The target was a DNA-binding helix-turn-helix protein from Lentilactobacillus hilgardii.

Target sequence: MIDTNYIKQLRIENHYSQIELSRILGFKTAEKYSRRENGIYNFKAQEIFLLAKFYGIPMEKFFTRKCANSEQIAAKSN

Starting antibody Fv, with heavy (HC) and light (LC) chains each numbered sequentially: VH: QVQLQQSGADLVRPGASVKLSCTASGFTVTVYYIHWVKQRPEQGLEWIGRIDPSSGSTKYAPKFQDKATLTADTSSNTAYLQLSSLTSEDTAVYYCGRIFNQPSWGQGTTLTVSS VL: DIVMTQSQKLMSTSVGDRVSITCKASQIVDKFVAWYQQKPGQSPKPLIYLASIRYTGVPDRFTGSGSGTDFTLTINNVQSDDLADYFCLQDLYSSYTFGAGTKLELK

All structures and effects on binding described here were computational predictions, and none was measured.

The first mutant carried HC S57K+N101S, and its predicted binding improved. In CDR-H3, HC Ser101 still rested against target Phe54 but traded the asparagine's hydrogen bond to target Tyr16 for one to the Phe54 backbone, which a short hydroxyl side chain may reach more easily. LC Leu50 shifted from target Ile24 to target Leu50. HC position 57 had no lasting contact either way, though its contribution could not be separated. This mutant became the working design.

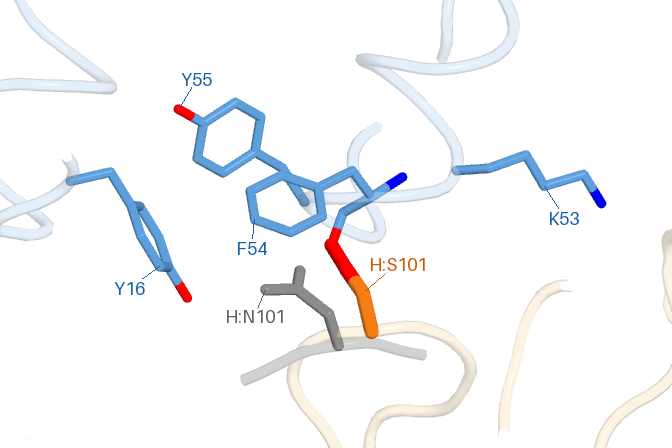
HC N101S is shown with target Tyr16, Lys53, Phe54 and Tyr55, with the old side chain gray, the new one orange and target residues blue. Each close-up shows one of several predicted models, with close polar atoms joined by dashes; the text goes by what most predictions agree on, which may be fewer bonds.

With HC V29I + LC I53F, the complex was predicted to form more readily. LC Ile53 in CDR-L2 had only grazed target Ile24, whereas the broader phenylalanine lay against both Arg23 and Ile24, plausibly covering more of that helix. LC Leu50 also regained target Ile24, while HC position 29 stayed out of steady contact. Both changes were kept.

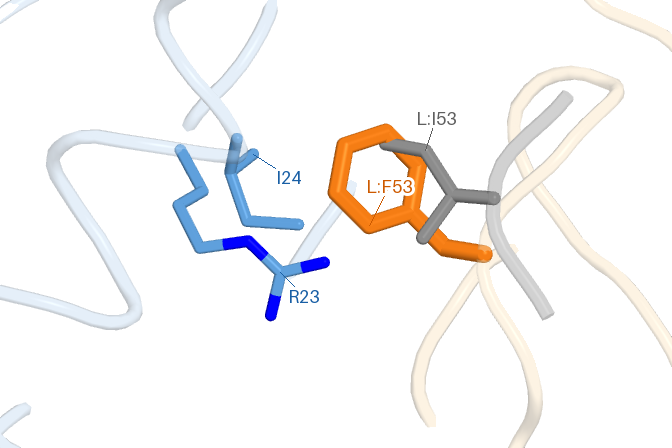
LC I53F is shown with target Arg23 and Ile24.

The modelled interaction of the LC F32Y mutant with the target suffered. The CDR-L1 ring stayed on target Phe49 and Leu50, and its new hydroxyl bonded to target Gln46, but LC Leu50 lost target Ile24. The added bond apparently brought no net benefit, and the change was dropped.

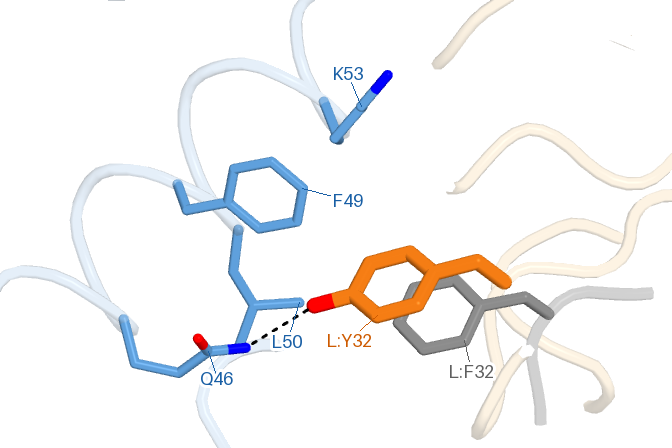
LC F32Y is shown with target Gln46, Phe49, Leu50 and Lys53.

LC F32Y+Y49D was predicted to disfavor complex formation. LC Tyr32 lay against target Phe49, Leu50 and Lys53. Framework residue LC Tyr49 had covered target Ile24 and Phe54, but aspartate hardly reached Phe54, and a charge probably suited this nonpolar patch poorly. New HC hydrogen bonds to target Asn14 did not rescue the pair, which was discarded.

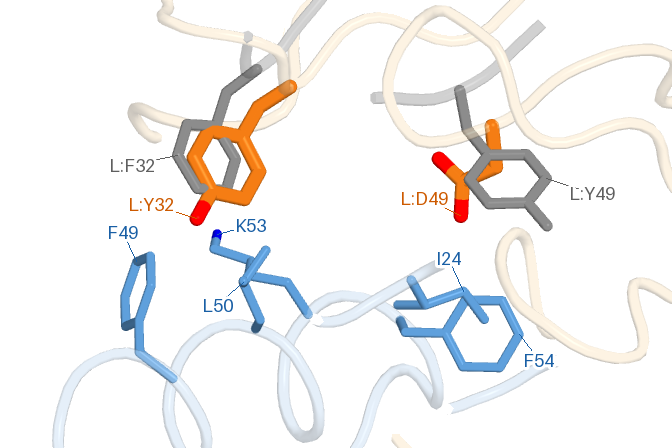
LC F32Y+Y49D is shown with target Ile24, Phe49, Leu50, Lys53 and Phe54.

The HC S101Q mutant showed essentially unchanged predicted binding. Where serine had rested on target Phe54, the longer glutamine hydrogen-bonded to that residue's backbone and to target Tyr16, and leaned on target Tyr55. HC Phe100 lost target Lys53 and LC Leu50 lost target Ile24, perhaps cancelling the gains. Serine stayed.

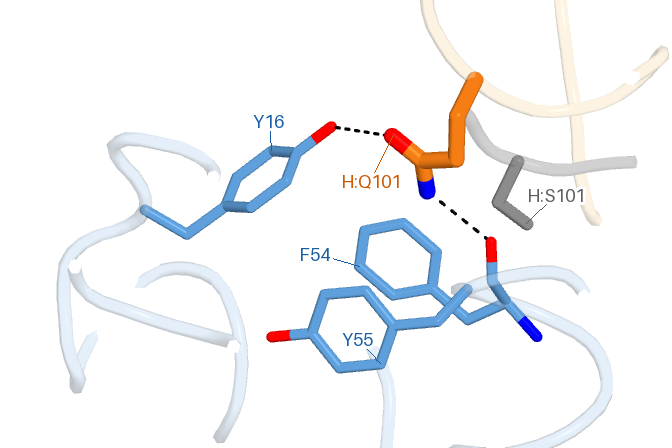
HC S101Q is shown with target Tyr16, Phe54 and Tyr55, with the old binder laid onto the new pose.

For LC F32D, computed binding moved downward. Aspartate formed a salt bridge with target Lys53, as did LC Asp91, but the ring's packing against target Phe49 and Leu50 disappeared. LC Leu92 also left target Phe49, and LC Tyr96 lost its hydrogen bond to target Lys53. Charge pairing seemed a poor substitute for nonpolar cover, and phenylalanine was retained.

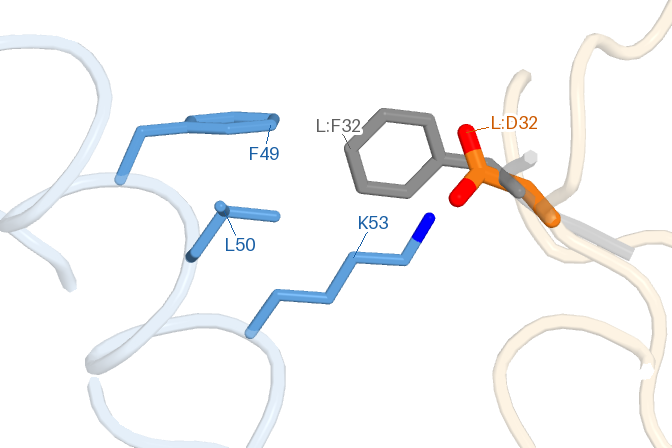
LC F32D is shown with target Phe49, Leu50 and Lys53.

After HC V31F + LC D91N, predicted binding was reduced. HC Val31 in CDR-H1 had fitted against target Ile57, while phenylalanine merely brushed Ile57, Pro58 and Lys61, suggesting it was too bulky to settle there. LC Asn91 in CDR-L3 kept the backbone hydrogen bond to target Lys53 but removed a negative charge near it. Either change could have been responsible, and neither was kept.

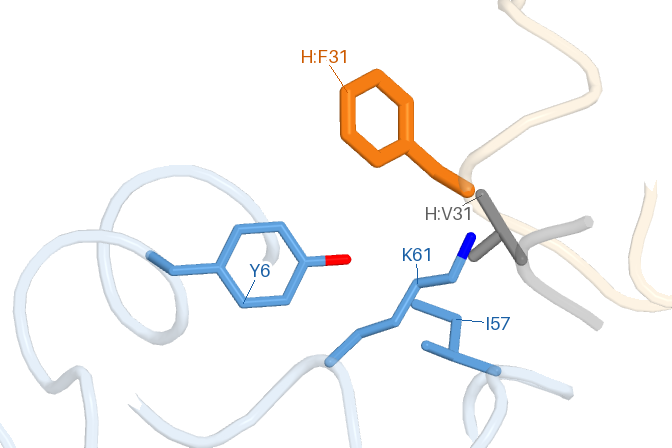
HC V31F is shown with target Tyr6, Ile57 and Lys61.

With HC S54T+S101T, the complex was expected to form less readily. HC Thr54 in CDR-H2 preserved the hydrogen bond to target Lys61. HC Thr101 stayed on target Phe54, bonded to its backbone and to target Tyr16, and reached target Tyr55. These richer contacts did not explain the decline, and both serines remained.

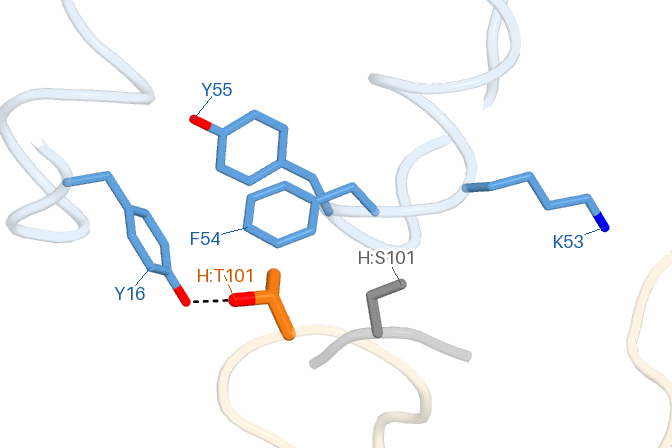
HC S101T is shown with target Tyr16, Lys53, Phe54 and Tyr55.

In the HC D52M+S54W mutant, the predicted interaction suffered badly. HC Asp52 and Ser54 had held target Lys61 through a salt bridge and a hydrogen bond. Methionine kept only the packing against target Pro58, tryptophan simply lay against Lys61, and the HC Thr30 backbone lost its bond to that lysine. Stripping a charged group of its polar partners was the likely cost. The pair was rejected.

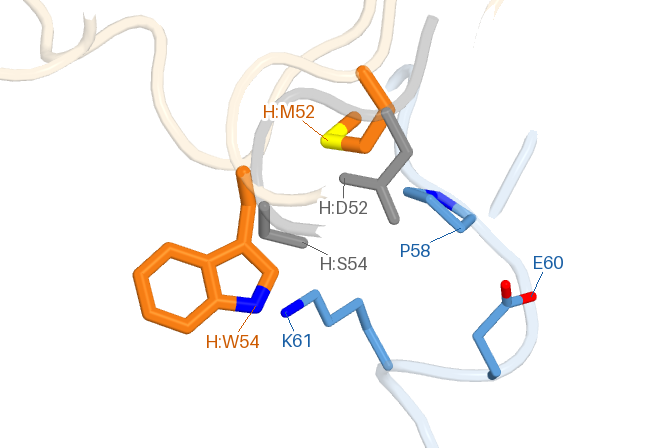
HC D52M+S54W is shown with target Pro58, Glu60 and Lys61.

HC F100K + LC F53W was computed to strongly disfavor complex formation. HC Lys100 kept the contact with target Lys53, bonded to its backbone and reached target Tyr55 and Gly56. LC Trp53 added target Glu20 to Arg23 and Ile24. However, HC Val31, LC Phe32 and LC Tyr49 lost target Ile57, Phe49 and Ile24, respectively. Those losses, or placing lysine beside lysine, may have outweighed the gains, and the working design stood.

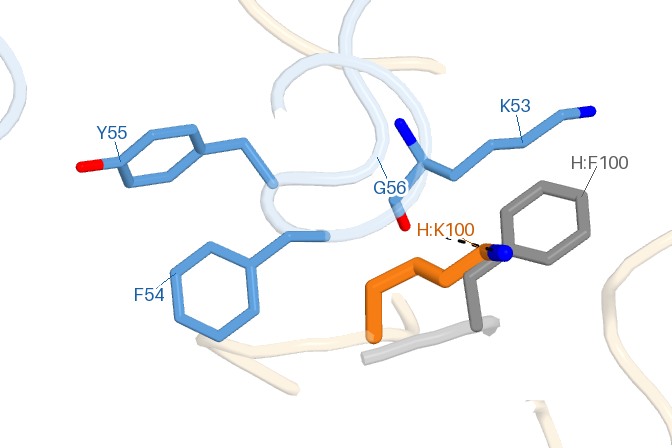
HC F100K is shown with target Lys53, Phe54, Tyr55 and Gly56.

The HC Q102K+P103A mutant showed improved predicted binding. HC Lys102 still touched target Tyr16 but gave up glutamine's hydrogen bond to it and the contact with target Tyr55. HC position 103 had no steady contact before or after. Nearby, HC Phe100 gained target Gly56 and HC Ser101 gained a bond to the target Phe54 backbone, so removing proline may have let CDR-H3 settle, though neither change was tested alone. Both entered the working design.

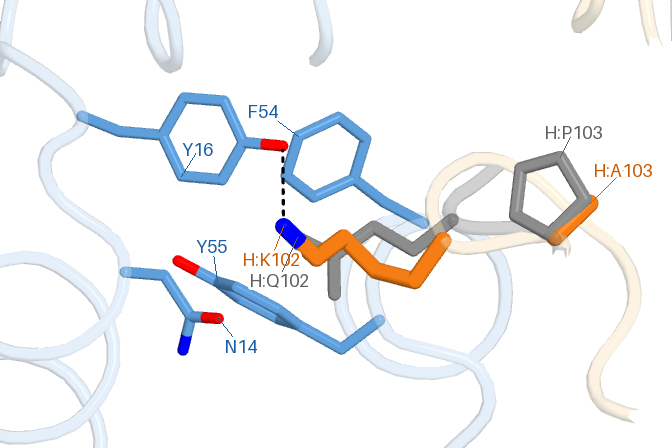
HC Q102K+P103A is shown with target Asn14, Tyr16, Phe54 and Tyr55.

For HC S54D + LC D91R, predicted binding went sharply downward. HC Asp54 replaced the hydrogen bond to target Lys61 with a salt bridge and packing. LC Arg91 kept the backbone bond to target Lys53 but reversed the charge beside it, and HC Tyr32 lost target Tyr55. Repulsion at Lys53 was a plausible but unproven cause. Neither change was adopted.

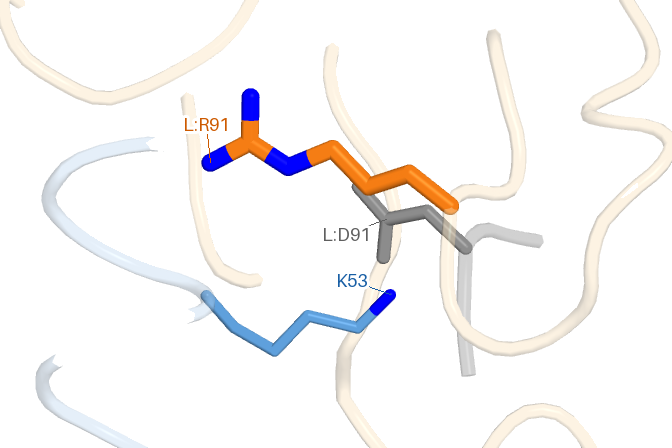
LC D91R is shown with target Lys53.

After LC F32Y was made in the updated working design, predicted binding was about the same. Tyrosine covered target Phe49, Leu50 and Lys53 just as phenylalanine did, and this time no contact was lost elsewhere. The hydroxyl seemed to add nothing, and phenylalanine stayed.

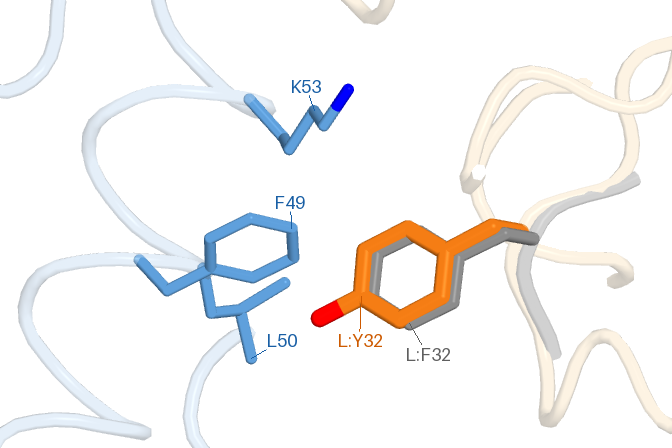
LC F32Y is shown with target Phe49, Leu50 and Lys53.

With HC Y32T+F100Q, the modelled complex formed less readily. HC Thr32 bonded to the target Gly56 backbone but surrendered the ring's packing against target Tyr55 and Ile57, and HC Val31 lost Ile57 too. HC Gln100 touched target Lys53 and Gly56 as phenylalanine had, which made the lost CDR-H1 packing the likelier cause. The pair was set aside.

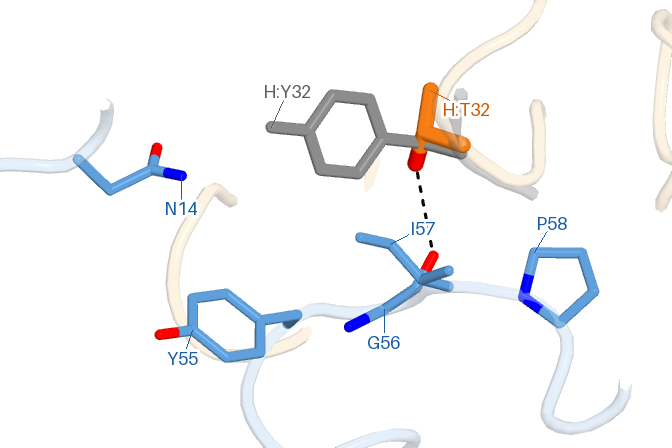
HC Y32T is shown with target Tyr55, Gly56 and Ile57.

The predicted interaction of the HC D52R mutant suffered severely. No reliable pose emerged, so its contacts could not be read. Aspartate had paired with target Lys61 despite lying near target Glu60, and arginine presumably broke that pairing while adding bulk beside target Pro58. Aspartate was retained.

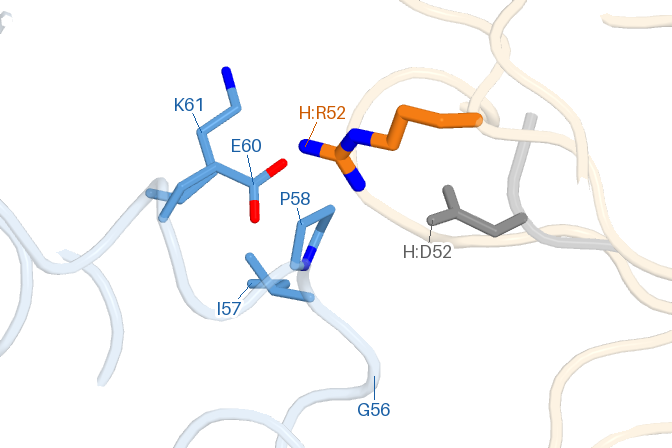
HC D52R is shown with target Pro58, Glu60 and Lys61.

HC S101T + LC F32S was predicted to greatly disfavor complex formation. HC Thr101 again added target Tyr16 and Tyr55, though it lost serine's side-chain bond to the target Phe54 backbone. LC Ser32 left target Phe49 and Leu50 and only skimmed target Lys53, which lost its bond to LC Tyr96. The resemblance to LC F32D pointed to the missing ring, but threonine may have shared the blame. Both were dropped.

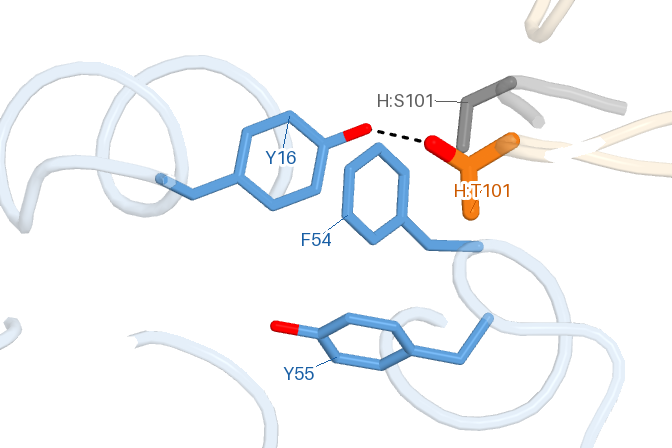
HC S101T is shown with target Tyr16, Phe54 and Tyr55.

The HC F100G mutant showed improved predicted binding. Phenylalanine had pressed against target Lys53 and Gly56, while glycine only grazed these and Phe54. HC Ser101 gained a hydrogen bond to target Tyr16, and HC Lys102 gained one to the target Asn14 backbone. A less crowded, more flexible loop may have seated these neighbors better, even though LC Tyr49 lost target Ile24 and HC Arg50 came near the like charge of target Lys53. The change was kept.

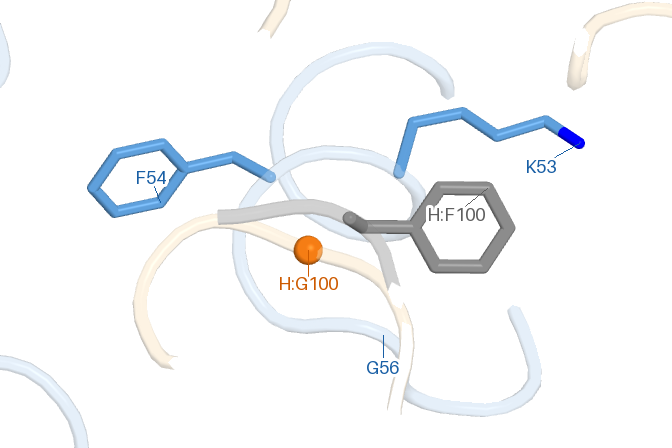
HC F100G is shown with target Lys53, Phe54 and Gly56, with the old binder laid onto the new pose.

The best design overall combined HC V29I+S57K+F100G+N101S+Q102K+P103A with LC I53F. It had a confidently modelled interface and was predicted to bind far better than the starting antibody.

Final sequence: VH: QVQLQQSGADLVRPGASVKLSCTASGFTITVYYIHWVKQRPEQGLEWIGRIDPSSGKTKYAPKFQDKATLTADTSSNTAYLQLSSLTSEDTAVYYCGRIGSKASWGQGTTLTVSS VL: DIVMTQSQKLMSTSVGDRVSITCKASQIVDKFVAWYQQKPGQSPKPLIYLASFRYTGVPDRFTGSGSGTDFTLTINNVQSDDLADYFCLQDLYSSYTFGAGTKLELK

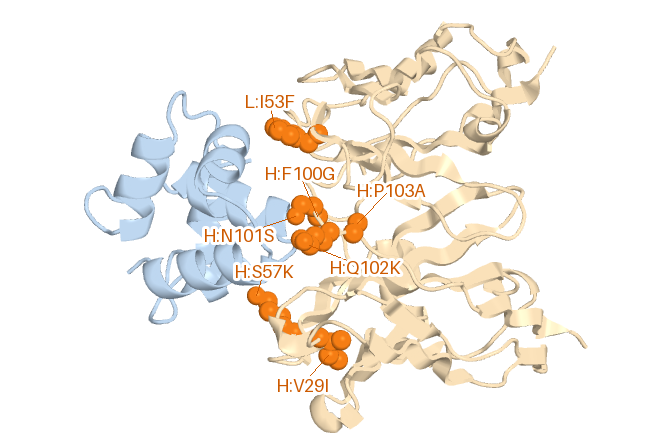
The whole final complex is shown with the target pale blue, the binder pale orange and the side chains that differ from the start as orange spheres.

The predictions favored nonpolar cover for the target's helices: an aromatic ring at LC 32 over target Phe49 and Leu50, LC Tyr49 on target Phe54, and LC Phe53 against target Arg23 and Ile24. Along target Tyr55 to Pro58, they favored compact HC Val31 and aromatic HC Tyr32, beside the unvaried HC Tyr33 and its backbone bond to target Gly56. Target Lys61 was best served by HC Asp52 and Ser54, and target Lys53 by LC Asp91 and the unvaried LC Tyr96. In CDR-H3, the preferred arrangement was small HC Gly100, Ser101 and Ala103 around Lys102, with hydrogen bonds to target Asn14, Tyr16 and the Phe54 backbone. Single changes supported the preferences at LC 32, HC 52 and HC 100, whereas the others rested mainly on paired changes.

The predictions argued against small polar replacements for the rings at LC 32, LC 49 and HC 32, and against bulky residues around target Lys61. Every mutant with a positive charge at HC 52, HC 100 or LC 91 fared far worse. Extra hydrogen bonds or salt bridges were no guarantee of better predicted binding, especially when they came at the expense of nonpolar cover.